# Tuning a minibinder against a polyketide cyclase

The target is a polyketide cyclase from Archangium.

Target sequence: MVELEQSVLIRRPLAEVFALASDPKNDPDWSAVVEQVEATGPLGVGVHLIQRVHLLGRRAHVPVEVLEYEPPVRVVLRASIPHIQVMGWRLFEPAPDGTRVIFRTQARLSGLFTLTTPLFVRTARKHLEEDLGQLRRLLESASLPQPLQAT

Starting binder: LSERDSAQIAANMVRIAQMIKDGASDEAIREAAEAMAEEMREIGITVEPDRIIREARELSQVDEPSPNN

A model of the two together, with the target as the first chain:
């Protein structure tokens, strides 16, 4: 069992931060790993997504399920591929100067992939730190909390 | 295991999974799995090539050949 947690303070109102950061459909806007997302419907419990990710020079389609959805404070996601199961918490708390965002990850590796645990931990931690930094920059530079303008 | 050993194991599994996805011959896949098993033995881990092939095949089923959007 691998457990990781990172937090960032974002100097924006809770509602704006939650609207962007809780919804995995927005992940391509701030995550270097997620290229594209398709979902079965609006965000809510039981919604399924397919994230196309680019990791280690490879593309993969990762099924994701929304397990909990409690606006404006929590979303819980589950991603599962052979030998790698991931639970992700996206937690949101008011702070004096904005919103504290906490991403918590639990991963279970199995089979021969358990031998890759040190690499998995380092890579996941690095990506989580980078992604939260980009999320903060995106939200703190935006004048609107919501969708990207059409080109 | 060190991060280097972990990275090498991961790279070998991904490479064999890609070979399977690309339609490599059973002989080529087995040769790659045997080479990986030998590398793992050098770091003190005994694993059968058949197990490597089985798990790489399971991994190969994740990556779909979807076109770029």
């Amino acid at each position: 069992m691998v457990e990781l947690e990172q937090s960032v303070l974002i100097r924006r109102p809770l509602a704006e931060v939650f609207a962007l950061a809780s919804d995995p459909k927005n992940d391509p806007d701030w995550s270097a790993v997620v290229e594209q997302v398709e979902a079965t419907g609006p965000l809510g419990v039981g919604v399924h997504l397919i994230q196309r990710v680019h990791l280690l020079g490879r593309r993969a389609h990762v099924p994701v399920e929304v397990l909990e959805y409690e606006p404006p404070v929590r979303v819980v996601l589950r991603a599962s591929i052979p030998h790698i199961q991931v639970m992700g918490w996206r937690l949101f708390e008011p702070a004096p100067d904005g919103t504290r965002v906490i991403f918590r990850t639990q991963a279970r590796l199995s089979g021969l992939f358990t031998l890759t645990t040190p690499l998995f931990v380092r890579t996941a931690r690095k990506h989580l730190e980078e992604d939260l930094g980009q999320l903060r920059r995106l939200l703190e530079s935006a004048s609107l909390p919501q969708p990207l303008q059409a080109t | 295991l060190s991060e280097r050993d972990s990275a090498q194991i991961a790279a070998n599994m991904v490479r064999i999974a890609q070979m399977i996805k690309d339609g490599a011959s059973d002989e080529a896949i087995r040769e790659a799995a045997e080479a990986m098993a030998e590398e793992m033995r050098e770091i003190g881990i005994t694993v059968e090539p058949d197990r490597i092939i089985r798990e790489a095949r399971e991994l190969s089923q994740v990556d779909e050949p979807s076109p770029n959007n």

Every structure and binding outcome here is computed rather than measured.

## Round 1

The binder takes p.Glu3Asp and p.Val14Leu in helix 1, p.Val47Leu in a loop and p.Glu55Pro in helix 3. The old residues' target partners include Arg122 (Glu3), Arg58 (Val14) and Leu112 (Val47, Glu55).

Should these swaps be adopted, the target is predicted to be held more weakly. No reliable pose emerges; proline may disrupt helix 3.

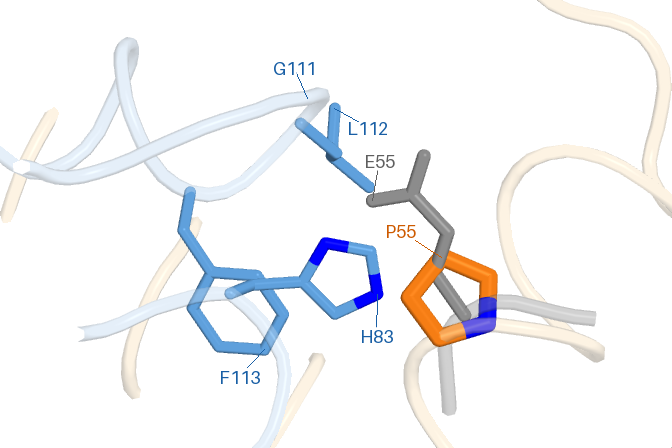
Binder swap p.Glu55Pro, old side chain gray and new orange, with target His83, Gly111, Leu112 and Phe113 in blue. These views use one predicted model apiece and draw its polar contacts as dashes; the text counts only contacts that most of the models share.

## Round 2

In helix 3, p.Leu59Phe replaces a leucine resting against target Phe113.

This variant is predicted to bind far more strongly and becomes the incumbent, the design that later swaps build on. Phe59 keeps the contact, and binder Ser6 gains a hydrogen bond to the backbone of target Leu119. The ring probably fills this hydrophobic space better than branched leucine.

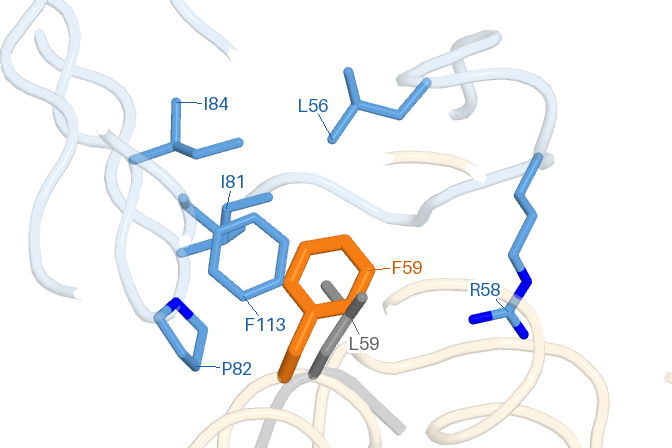
Swap p.Leu59Phe with target Ile81, Ile84 and Phe113.

## Round 3

In helix 1, p.Gln18Glu replaces a hydrogen-bond partner of target Arg58.

Bottom line: predicted binding is about the same, so Gln18 stays. Glutamate forms a salt bridge with Arg58, perhaps merely trading one polar interaction for another.

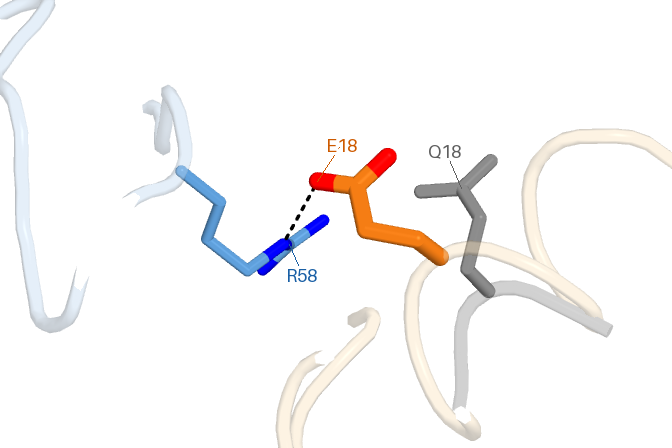
Swap p.Gln18Glu with target Arg58.

## Round 4

This round combines p.Leu1Phe, p.Ser6Gln, p.Val14Leu and p.Glu55Leu. Leu1 touches target Leu115, Val14 touches target Leu56 and Arg58, and both Ser6 and Glu55 hydrogen-bond to the target's backbone.

Adopting them is expected to loosen the hold greatly. The complex cannot be modelled confidently, possibly because those backbone bonds are disturbed.

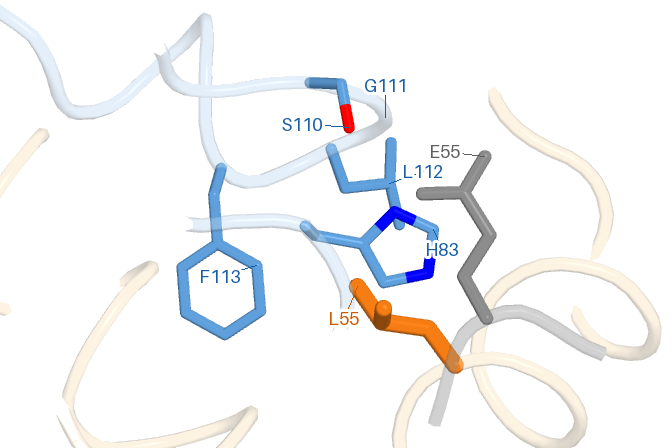
Swap p.Glu55Leu with target His83, Gly111 and Leu112.

## Round 5

At the N-terminus, p.Leu1Ile alters a contact with target Leu115, while p.Gln18Arg replaces the glutamine bonded to target Arg58.

The variant is a far stronger predicted binder and becomes the incumbent. Ile1 reaches target Pro118 as well as Leu115, and Arg18 hydrogen-bonds to the backbone of target Gly57. The binder's backbone also gains bonds from Phe59 to target Arg58 and from Val62 to target His61. Either swap could be responsible.

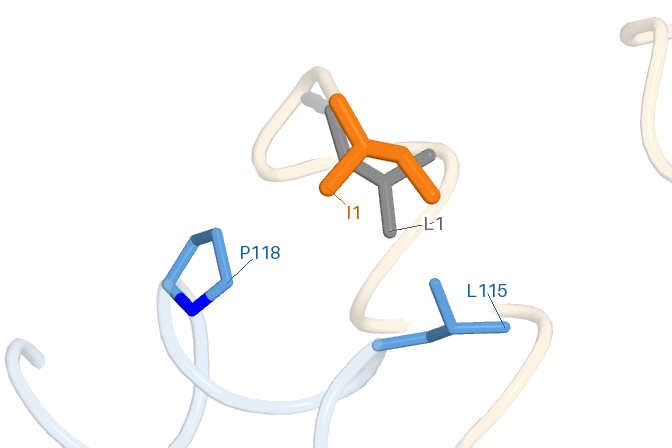
Swap p.Leu1Ile with target Leu115 and Pro118.

## Round 6

Next come p.Val62Trp in helix 3 and p.Glu64Trp in the following loop. Val62 meets target His61 and Ile81; Glu64 forms a salt bridge with target Arg52 and hydrogen bonds with Arg59 and His61.

Bottom line: much poorer predicted binding. Both tryptophans find contacts, but the polar links at both positions vanish, suggesting that bulk cannot replace them.

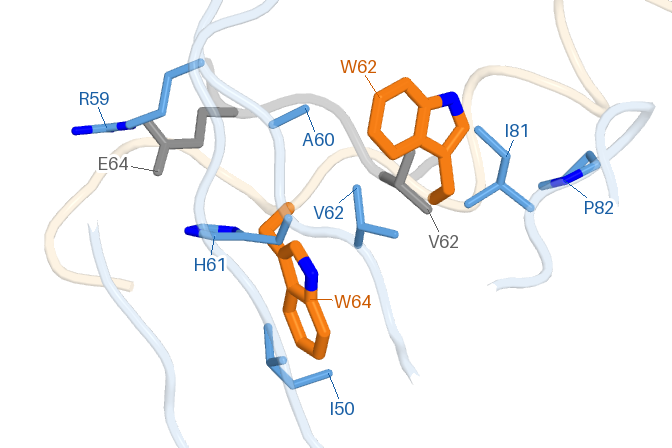
Swaps p.Val62Trp and p.Glu64Trp with target Ile50, His61 and Ile81.

## Round 7

The swaps are p.Ile1Leu, p.Ile9Ala, p.Arg51Ile and p.Glu58Asp. Ile1 and Ile9 share target Leu115; in helix 3, Arg51 touches target Leu112 and Glu58 bonds to target His83.

Should they be adopted, the modelled hold becomes far weaker. Ile51 and Asp58 keep those partners, but Leu1 misses target Pro118 and Ala9 only grazes Leu115. Thinner hydrophobic coverage is a plausible cause.

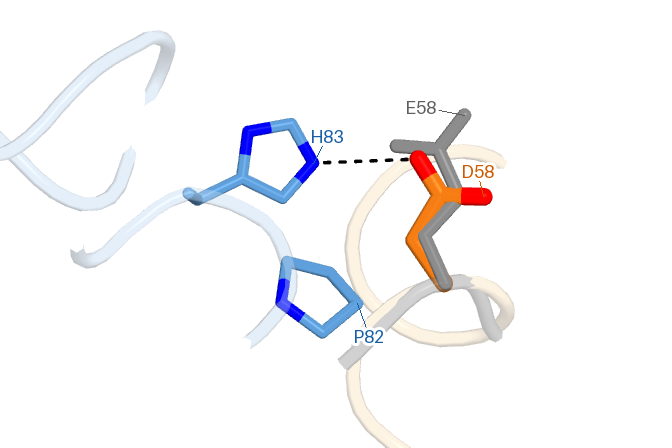
Swap p.Glu58Asp with target Pro82 and His83.

## Round 8

In helix 1, p.Ser6Leu replaces a serine that hydrogen-bonds to the backbone of target Leu115, Thr116 and Leu119.

This variant is computed to bind far more weakly than the incumbent. Leu6 touches target Pro118 but makes none of those bonds, and binder Ile1 and Ala7 lose contacts. The position seems to need a small, polar side chain that lets the helix sit close.

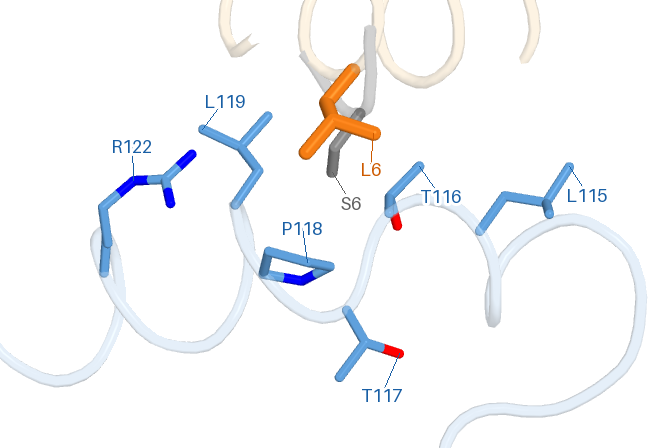
Swap p.Ser6Leu with target Leu115, Thr116, Pro118 and Leu119.

## Round 9

Here p.Ile9Leu, p.Glu55Gln, p.Glu58Ile and p.Glu64Asp alter residues whose target partners include Leu115, Leu112, His83 and Arg52, respectively.

Bottom line: predicted binding falls sharply. With no dependable pose, contacts cannot explain why, though changing several hydrogen-bonding glutamates together may contribute.

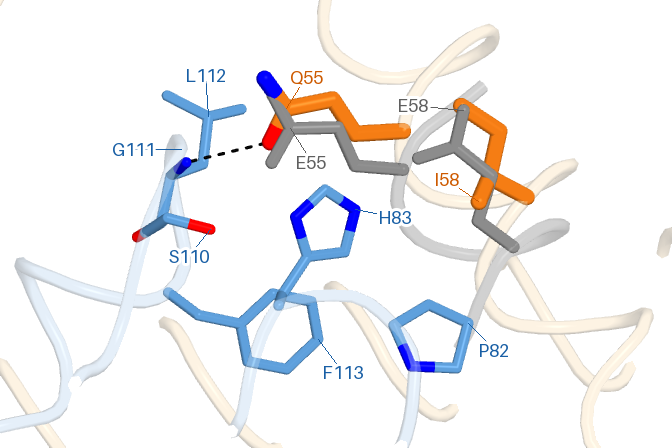
Swaps p.Glu55Gln and p.Glu58Ile with target His83 and Leu112.

## Round 10

This round pairs p.Arg18Asn with p.Phe59Met. Arg18 bonds to target Gly57, and Phe59 lies against target Arg58, Ile84 and Phe113.

With both adopted, the target is expected to be held far more weakly. Asn18 scarcely reaches Gly57; Met59 keeps Phe113 but trades Ile84 for Pro82 and His83. The two effects cannot be separated here.

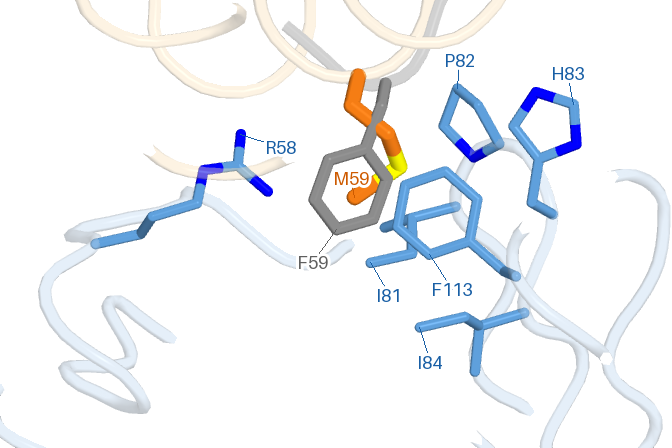
Swap p.Phe59Met with target Arg58, Pro82, His83 and Phe113.

## Round 11

The swaps p.Glu55Val and p.Glu64Asn replace the glutamates that engage the target's Leu112 backbone and Arg52 side chain.

The variant is a much weaker predicted binder than the incumbent. Val55 touches Leu112 without a hydrogen bond, and Asn64 has no lasting contact. Losing these polar anchors probably accounts for the drop.

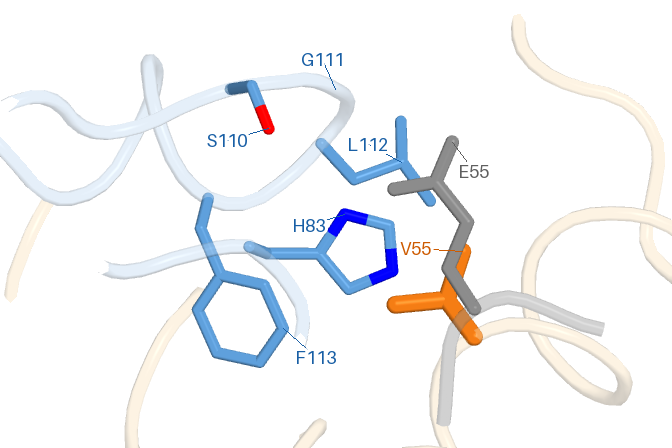
Swap p.Glu55Val with target His83, Leu112 and Phe113.

## Round 12

In the C-terminal loop, p.Asp63Leu replaces a salt-bridge partner of target Arg58.

Bottom line: computed binding is essentially unaffected, and the incumbent stays. Leu63 only brushes target Arg59 and Ala60, so the salt bridge appears dispensable.

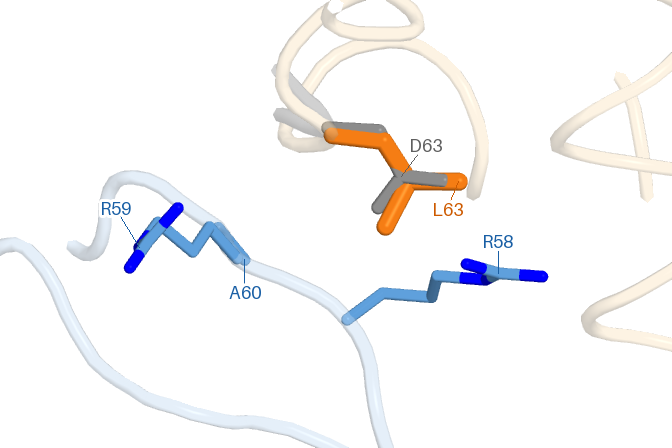
Swap p.Asp63Leu with target Arg58, Arg59 and Ala60.

## Round 13

Here p.Met13Val, p.Glu55Trp, p.Val62Ala and p.Glu64Tyr change residues touching target Phe113, Leu112, Ile81 and Arg52, respectively.

Should they be adopted, a far weaker hold is predicted. Val13 loses steady contact, Tyr64 moves to target Ile81 and Pro82, and binder positions 55, 62 and 64 lose their hydrogen bonds. These losses probably add up.

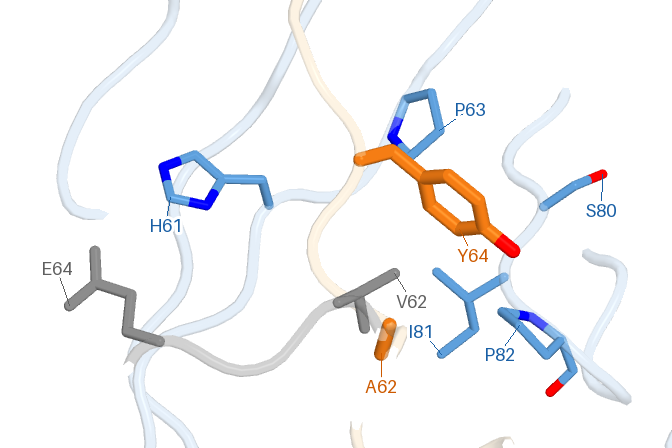
Swaps p.Glu64Tyr and p.Val62Ala with target His61, Ile81 and Pro82, the old binder overlaid on the new pose.

## Round 14

The swaps are p.Glu3Arg, p.Ala7Gly, p.Ile9Val and p.Phe59Tyr. Glu3 pairs with target Arg122, while the others touch target Leu119, Leu115 and Phe113, respectively.

This variant is modelled as a weaker binder than the incumbent. Arg3 puts positive charge beside Arg122 and Gly7 hardly meets Leu119, though Val9 and Tyr59 keep those partners. Repulsion and a more flexible helix may both contribute.

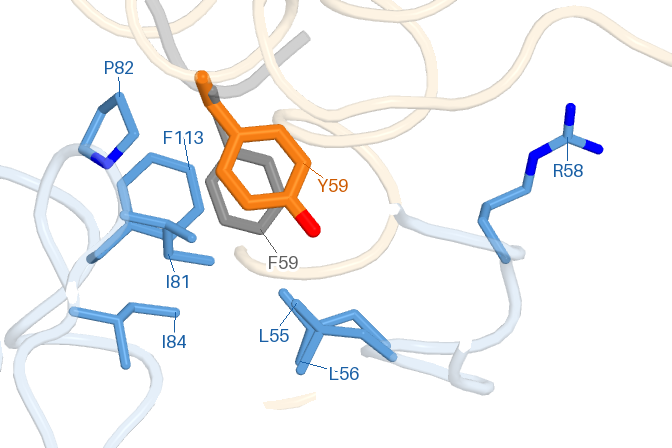
Swap p.Phe59Tyr with target Leu55, Ile84 and Phe113.

## Round 15

This round combines p.Glu3Leu, p.Arg15Ser, p.Arg18Gln and p.Asp63Leu. Glu3 and Asp63 form salt bridges with target Arg122 and Arg58, Arg18 bonds to target Gly57, and Arg15 in helix 1 has no stable partner.

Bottom line: improved predicted binding, and all four swaps enter the incumbent. Leu3 lies against target Pro118, Leu119 and Arg122. Gln18 rests on target Arg58, which Ser15 and Leu63 only skim. Leucine may suit the nonpolar patch better than glutamate, but its effect is not isolated.

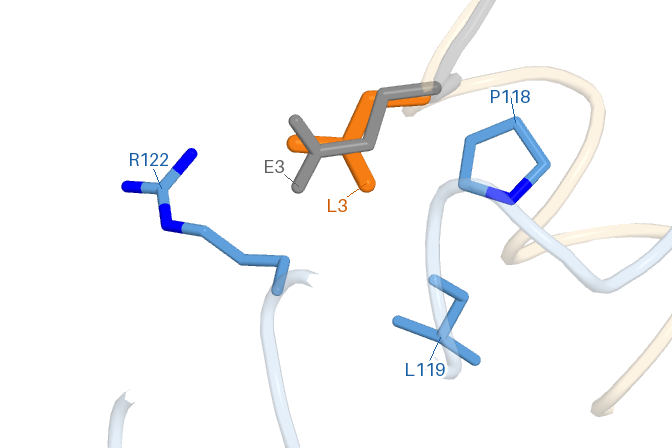
Swap p.Glu3Leu with target Pro118, Leu119 and Arg122.

## Round 16

Next are p.Ser6Leu, p.Arg51Asp, p.Glu55Met and p.Val62Glu. Arg51 touches target Leu112, and the other old residues hydrogen-bond to the target's backbone.

Adopting them is predicted to weaken the hold greatly. Glu62 keeps its backbone bond, but Leu6 and Met55 lose theirs and Asp51 disengages. Judging from round 8, Leu6 alone could explain this.

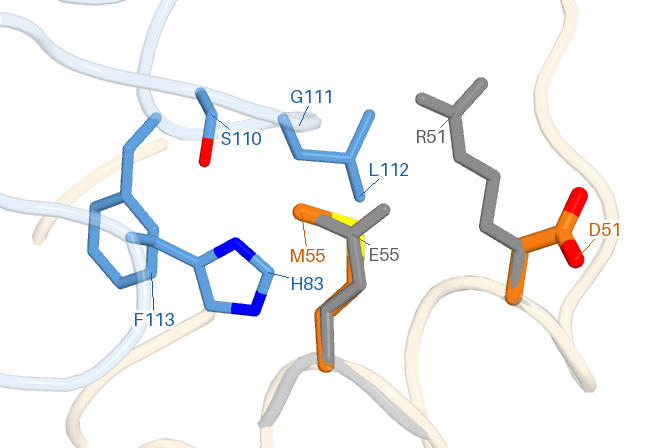
Swaps p.Glu55Met and p.Arg51Asp with target His83, Gly111 and Leu112.

## Round 17

Here p.Ser15Trp replaces a serine grazing target Arg58, and p.Phe59Met replaces a ring touching target Leu55, Ile81 and Phe113.

The variant is predicted to bind about as well as the incumbent, which stays. Trp15 leans on Arg58, and Met59 retains Ile81 and Phe113. Flexible methionine may be an adequate substitute, or tryptophan may offset a loss.

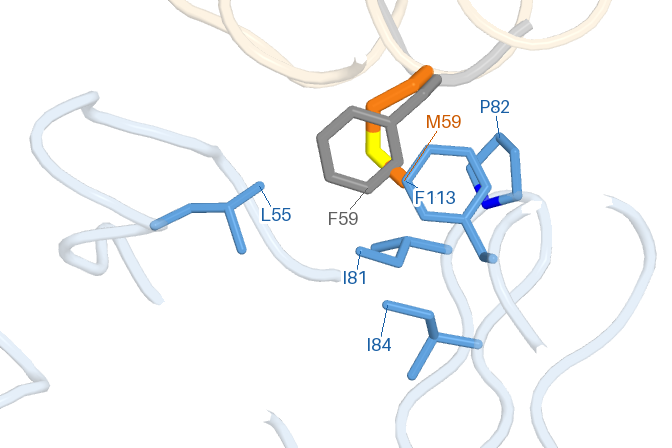
Swap p.Phe59Met with target Leu55, Ile81 and Phe113.

## Round 18

In helix 1, p.Ala7Glu alters a contact with target Leu119, and p.Val14Leu alters contacts with target Leu56 and Arg58.

Bottom line: little change in predicted binding, so neither is kept. Glu7 still touches Leu119. Leu14 adds target Leu55, while binder Ser6 loses its bonds to target Leu115 and Thr116; gain and loss may cancel.

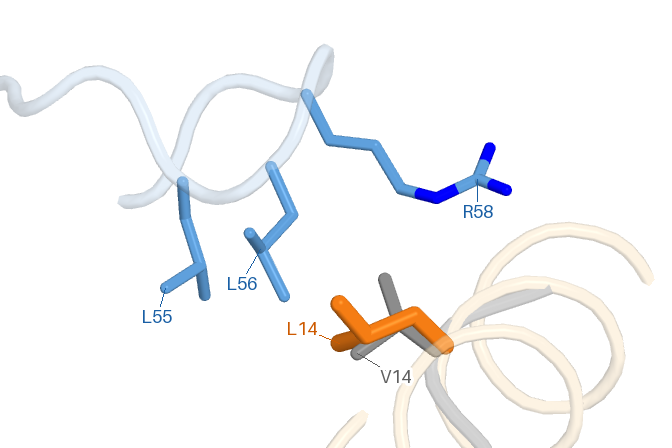
Swap p.Val14Leu with target Leu55, Leu56 and Arg58.

## Round 19

In helix 3, p.Glu55Tyr replaces the glutamate bonded to target Leu112, and p.Phe59Tyr adds a hydroxyl to the ring touching target Leu55, Ile81 and Phe113.

Should both be adopted, a weaker hold is expected. Tyr55 gains Phe113 but loses the hydrogen bond, and Tyr59 loses Leu55. The missing bond or a hydroxyl in nonpolar surroundings may be the cost.

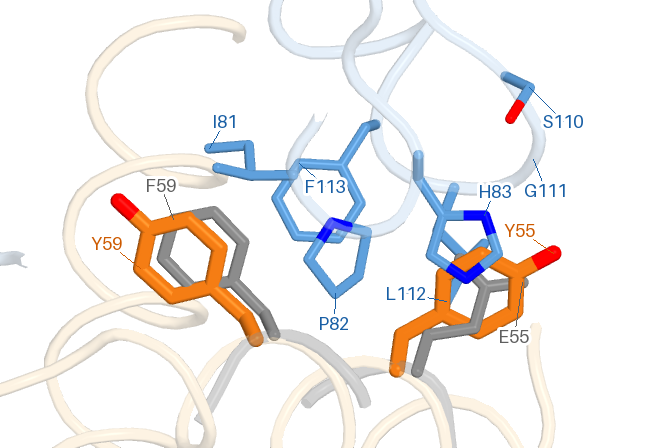
Swaps p.Glu55Tyr and p.Phe59Tyr with target Ile81, His83, Leu112 and Phe113.

## What this target wants

The best design comes from round 15 and is predicted to bind far better than the start, with a confidently modelled interface. It carries p.Leu1Ile, p.Glu3Leu, p.Arg15Ser, p.Leu59Phe and p.Asp63Leu.

Final binder: ISLRDSAQIAANMVSIAQMIKDGASDEAIREAAEAMAEEMREIGITVEPDRIIREAREFSQVLEPSPNN

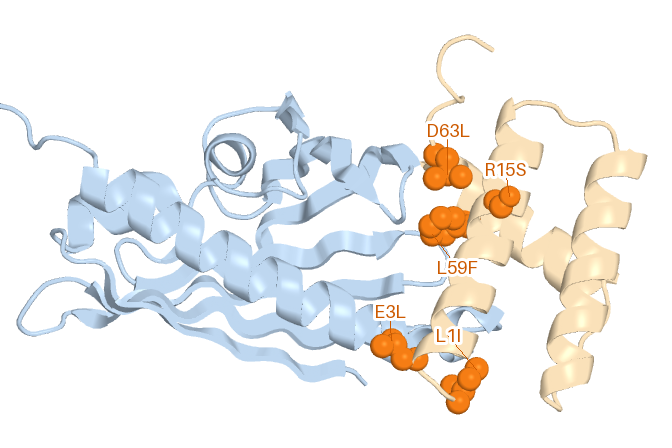
The final complex, target pale blue and binder pale orange, with side chains that differ from the start as orange spheres.

The predictions favor hydrophobic coverage of target Leu112, Phe113, Leu115, Pro118 and Leu119, supplied by binder residues including Ile1, Leu3, Ile9, Met13 and Phe59. Only phenylalanine at 59 shows a benefit as a single swap.

They also favor keeping the binder's polar anchors: small Ser6 against the target's backbone, Glu55 at target Leu112, Glu58 at target His83, Val62's backbone at target His61, and Glu64 at target Arg52 and His61. Except for Ser6, this evidence comes from combined swaps. Binder positions 18 and 63 tolerate some change.

The predictions argue against bulk at binder position 6 and, less directly, against replacing Glu55 or Glu64, shrinking Ile9, putting tyrosine at 59 or placing positive charge beside target Arg122.